# Tuning a minibinder against a putative restriction endonuclease

The starting design is a 67-residue helical minibinder that rests its third helix, and the loop leading into it, against the target. That target is a putative restriction endonuclease domain-containing protein from Nocardioidaceae, possibly just one domain of it.

Target sequence: MEALQRIPMSWEEYLATPEHPRHEWVDGVVVVNPDPVWRHQRTARKLANAFDAVPGLFGSTSGNIRLPGNRVRIPDAYATTKPEGLFVDQPVLVVEVLSASTRSEDLLRKPPEYAAAGIEQFWIVDPEHRTLEVHRSVEGRWELLVRLDDATPSGDLAIGDHGTAHIDLLDLLDG

Starting binder: MSIERFYRENPEAKEDPEVAAELEAEILAALGLGPEDLSLEDPRVREVFANSRELAEEAKRRRRARQ

The binder's loop residues L38 and L40 lie along the target helix carrying R103, L107 and L108. In helix 3, binder F49 nestles among target L107, P111, F122, I124, H135 and W142. Nearby, binder E41 and R46 form salt bridges with target R147 and E133, respectively.

All structures and binding effects here are computed estimates that only experiments could confirm. Each candidate changes the binder and is compared with the parent, the best design up to that point.

## 1. What does R53M do in helix 3?

Prediction: the candidate ranks higher and becomes the parent.

The arginine sits against target G140 and R141, positive charge beside positive charge, and makes a backbone hydrogen bond to G140. Methionine gives up that bond and leaves R141, settling against A115, A116 and G140. A slim, flexible chain plausibly suits these small residues. Elsewhere, binder F6 and Y7 reach target N70, and binder E15 meets target D27.

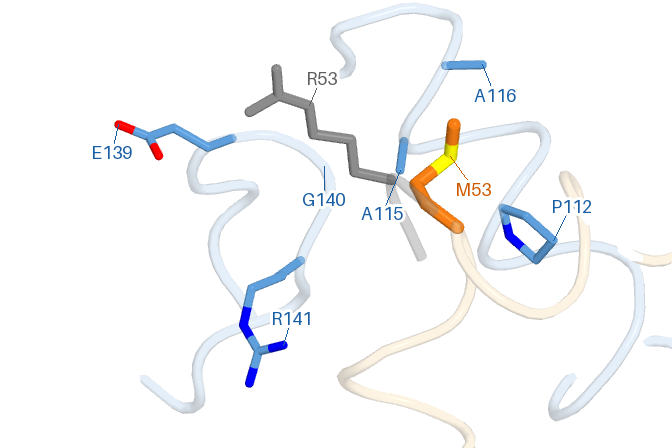
R53M beside target A115, A116, G140 and R141, with the old side chain gray, the new one orange and the target's residues blue. Dashes in these pictures mark polar contacts in a single prediction; a bond that most other predictions lack is treated as absent in the text.

## 2. How do I3L and A50Y fare together?

Prediction: the pair scores below the parent and is dropped.

In helix 1, leucine touches target W11 just as isoleucine does. In helix 3, tyrosine keeps the alanine's backbone hydrogen bond to target W142 and also leans against that residue. Meanwhile, binder F6 loses target N70, and binder E15 approaches the like-charged target E113. Those shifts may contribute, but neither change can be blamed individually.

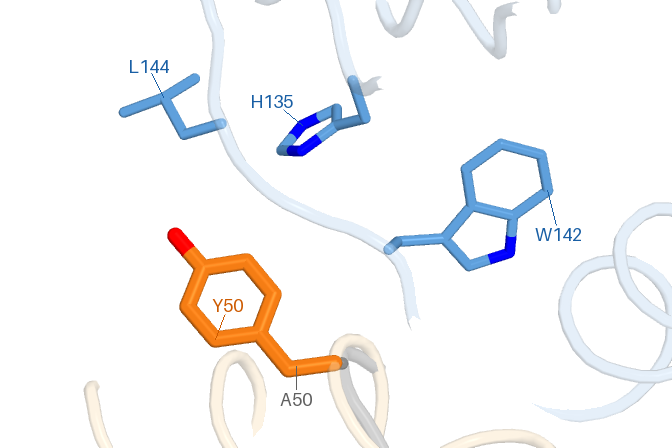
A50Y with target H135, W142 and L144.

## 3. What happens with A56V in helix 3?

Prediction: the modelled interaction gets stronger, so V56 carries forward.

Alanine only grazes target P112, while valine rests properly against it. The extra methyl groups probably fill space beside the nonpolar proline ring. Binder P17 and A20 also pick up target D27 and R109, respectively, although helix 1 loses contacts with target W11 and N70.

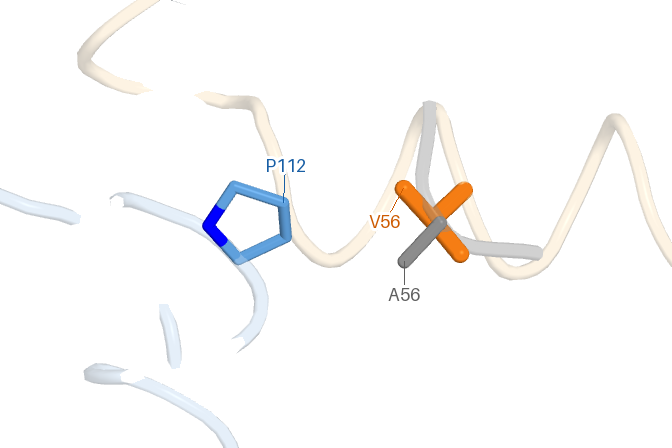
A56V beside target P112.

## 4. What about L38F with L40H in the loop?

Prediction: a large loss, and both leucines stay.

F38 still lies against target R103, S104 and L108 but loses the backbone hydrogen bond to R103. H40 keeps the leucine's partners, target L107 and I124, and adds L98 and E133. The pose shifts, bringing binder E41 near the like-charged target D126. Rigid rings may fit this surface less well than leucines.

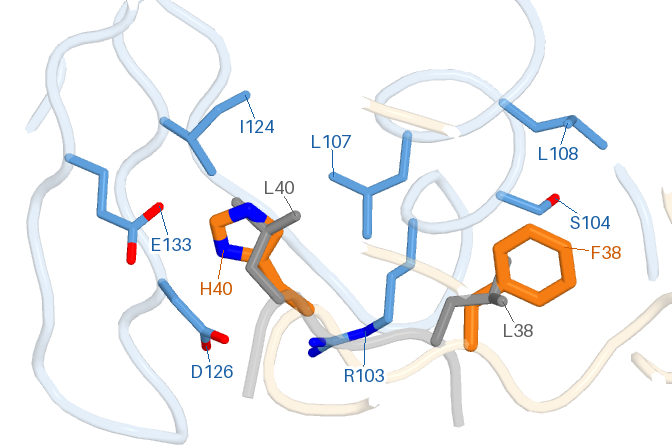
L38F and L40H among target R103, S104, L107, L108, I124 and E133.

## 5. And L38F with L40F?

Prediction: this candidate ranks far lower and is discarded.

Here F38 retains the hydrogen bond to target R103 and adds L107, while F40 adds target H135 to L107 and I124. Again the pose moves and binder E41 nears target D126. Neither histidine's polarity nor a lost bond can explain both results, which suggests a problem of shape. Both candidates contain L38F, so the role of position 40 remains unresolved.

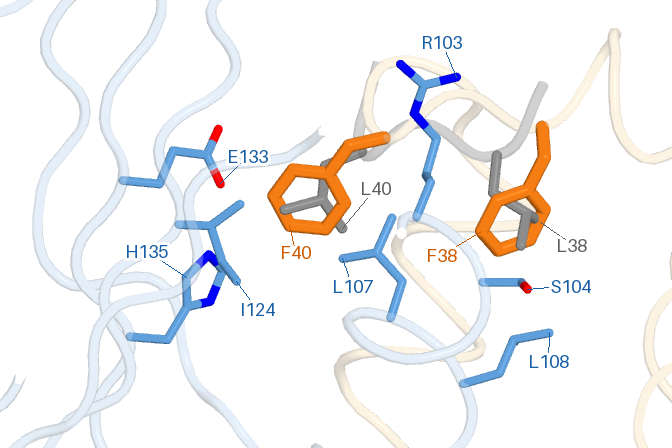
L38F and L40F with target R103, L107, L108, I124 and H135.

## 6. How does E24W play out in helix 2?

Prediction: the modelled interaction gets weaker, so E24 stays.

Glutamate hydrogen-bonds to target S104 and forms a salt bridge with target R109. Tryptophan trades both for contact with L108, R109 and P112, while binder A20 and I27 lose their hold on the same target helix. Bulk appears to be a poor substitute for well-placed polar interactions here.

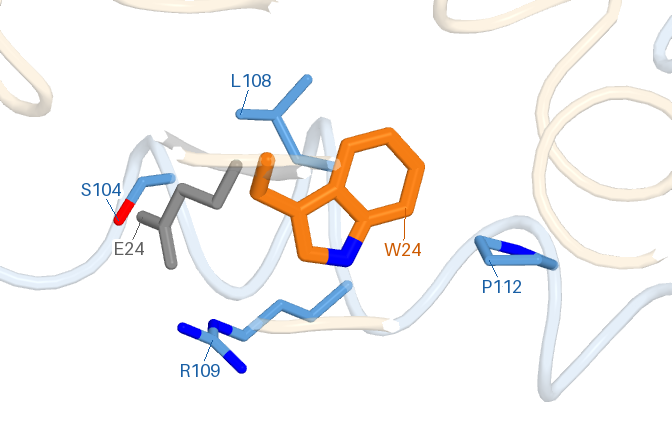
E24W near target S104, L108, R109 and P112.

## 7. What follows from M53K?

Prediction: the candidate ranks level with the parent, which keeps M53.

Lysine loses the methionine's contact with target P112 but still lies along A115, A116 and G140. Since a positive charge is tolerated, the earlier gain over arginine probably owes more to an unbranched chain reaching those alanines than to neutrality.

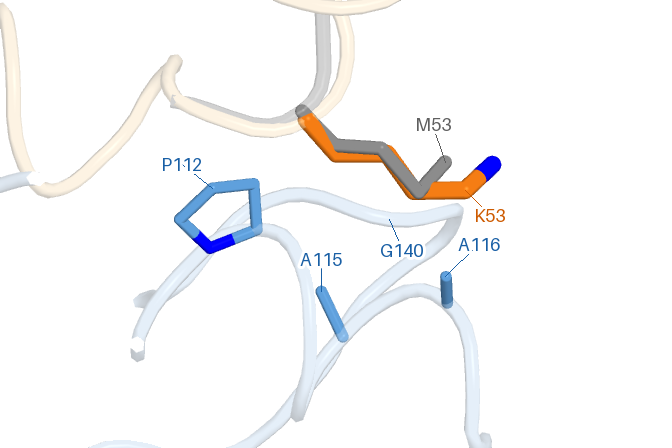
M53K with target P112, A115, A116 and G140.

## 8. Does V48I matter in helix 3?

Prediction: no real change, and valine remains.

In this parent, V48 only brushes target L108, and isoleucine does the same. The added carbon seems to find nothing more to cover.

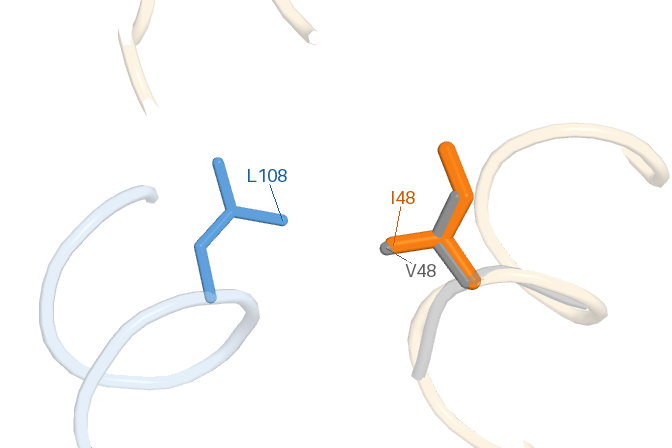
V48I beside target L108.

## 9. What does I3W do in helix 1?

Prediction: the candidate scores about the same and is set aside.

Isoleucine touches target G28 in the parent. Tryptophan instead reaches W11, R66 and N70, hydrogen-bonding to the last. The contacts do not explain why this richer arrangement brings no predicted gain.

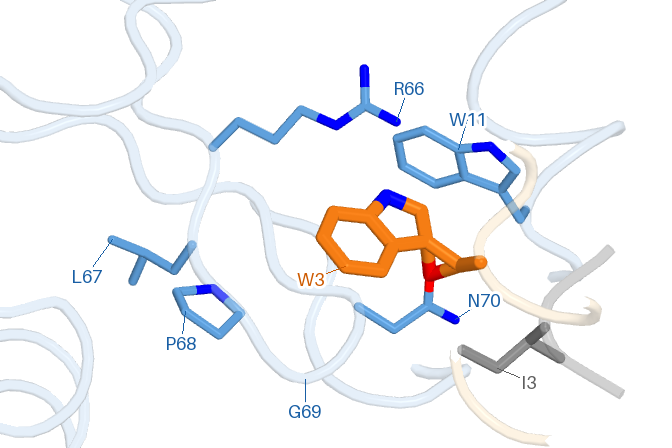
I3W near target W11, R66 and N70, with the old binder overlaid on the new pose.

## 10. How do A20M and R46M work out?

Prediction: the ranking holds steady, and neither is adopted.

In helix 2, methionine touches target R109 as alanine does. In helix 3, R46 pairs with target E133 but also sits near the positive R147. M46 gives up both the attraction and the repulsion and meets target H135. These effects may cancel, though the paired changes leave that uncertain.

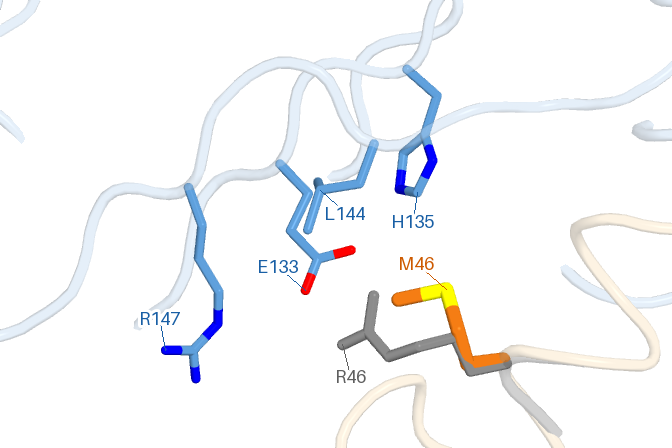
R46M with target E133, H135 and R147.

## 11. What comes of E41A in the loop?

Prediction: essentially a tie, so the parent keeps E41.

Glutamate touches target H129 and forms a salt bridge with R147, but also lies near the negative E133. Alanine makes no lasting contact. Among such mixed charges, the bridge may be worth little overall.

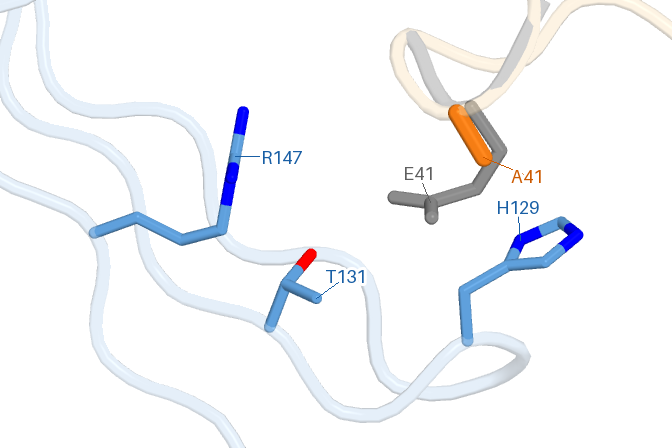
E41A near target H129, T131 and R147.

## 12. What about V48L with F49I in helix 3?

Prediction: the pair scores far below the parent and goes no further.

L48 sits more firmly against target L108 than valine does. However, I49 keeps only target W142, losing the phenylalanine's contacts with L107, P111, F122, I124 and H135. The pose shifts, and binder L38 slips off target L108. Emptying this largely hydrophobic pocket is the likely cause, although F49I is not tested alone.

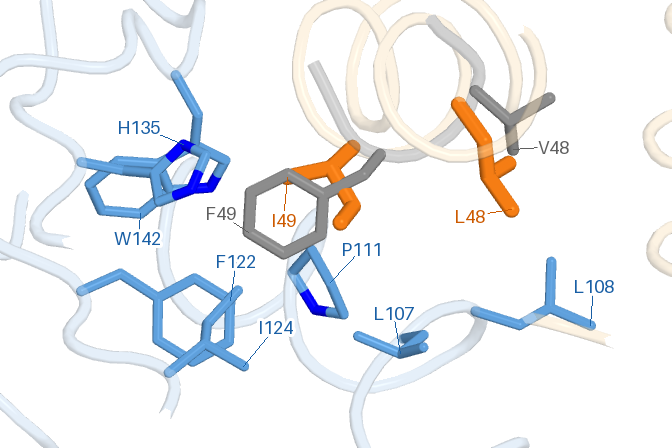
V48L and F49I with target L107, L108, P111, F122, I124, H135 and W142.

## 13. Does M1K make a difference at the N-terminus?

Prediction: neither gain nor loss, and M1 is retained.

Methionine's backbone hydrogen-bonds to target S10, while lysine has no stable partner. A chain end is often mobile, which could make this bond dispensable.

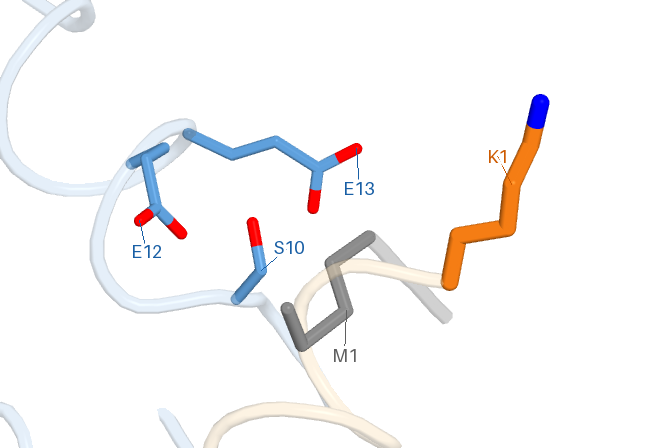
M1K near target S10, E12 and E13.

## 14. How does A21E fare in helix 2?

Prediction: the modelled interaction is about as strong as before, so the change is left behind.

Both alanine and glutamate merely skim target R109. The opposite charges form no salt bridge, presumably because they are not positioned to meet.

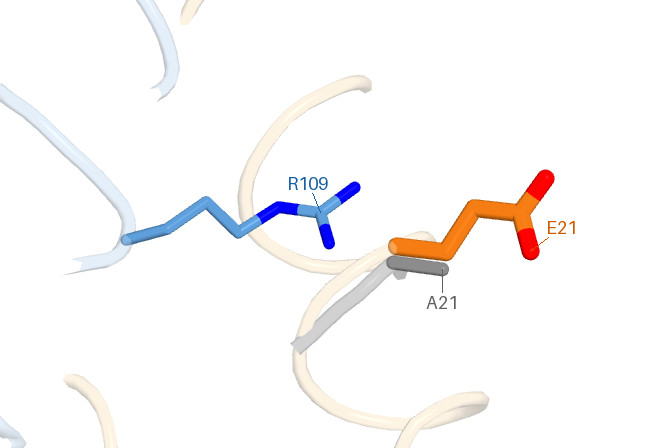
A21E beside target R109.

## 15. What do P17Q and A21R do in helix 2?

Prediction: the candidate scores above the parent, and both changes are kept.

Glutamine preserves the proline's contact with target D27 and extends to V29. R21, like alanine, hardly meets target R109. In helix 1, binder I3 gains target M9, and binder F6 gains target S10 and N70. Replacing proline may let this end of the binder settle better, but the credit belongs to the pair.

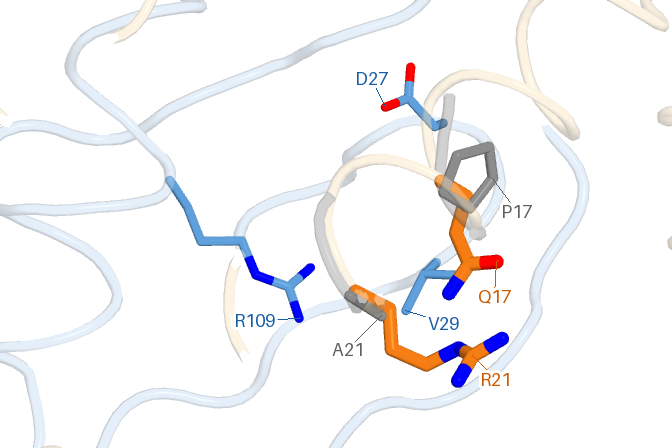
P17Q and A21R with target D27, V29 and R109.

## What this target wants from a binder

The best design combines P17Q, A21R, R53M and A56V. It ranks far higher than the start, with a confidently predicted interface.

Final binder: MSIERFYRENPEAKEDQEVARELEAEILAALGLGPEDLSLEDPRVREVFANSMELVEEAKRRRRARQ

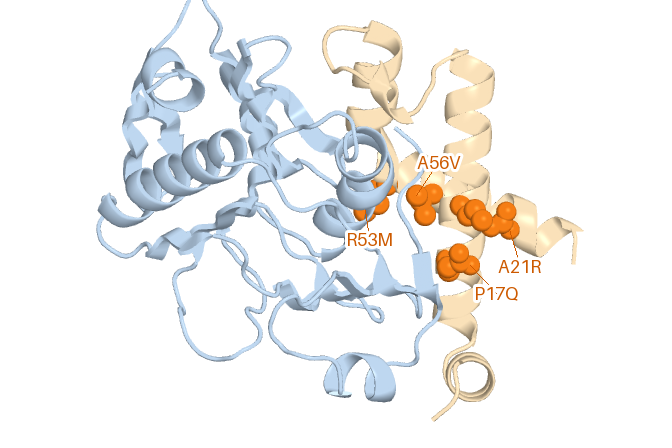
The final complex, with the target pale blue, the binder pale orange and side chains that differ from the start as orange spheres.

The predictions favor a hydrophobic core, with binder F49 filling the pocket around target F122, I124 and W142, and leucines at binder positions 38 and 40 following the target helix around L107. Binder position 56 prefers valine to alanine against target P112. Position 53 suits a long, unbranched chain, methionine or lysine, beside target A115 and A116.

In helix 2, they favor glutamate at binder position 24, facing target S104 and R109, along with Q17 and R21 as a pair. Binder positions 1 and 41 look tolerant, and extra bulk alone at 3 or 48 brings no predicted gain.

The changes to avoid are paired aromatic rings at 38 and 40, tryptophan at 24, I3L with A50Y, and shrinking F49, at least alongside V48L. Each of these adds a contact somewhere yet ranks lower, so a new contact has to be weighed against what it displaces.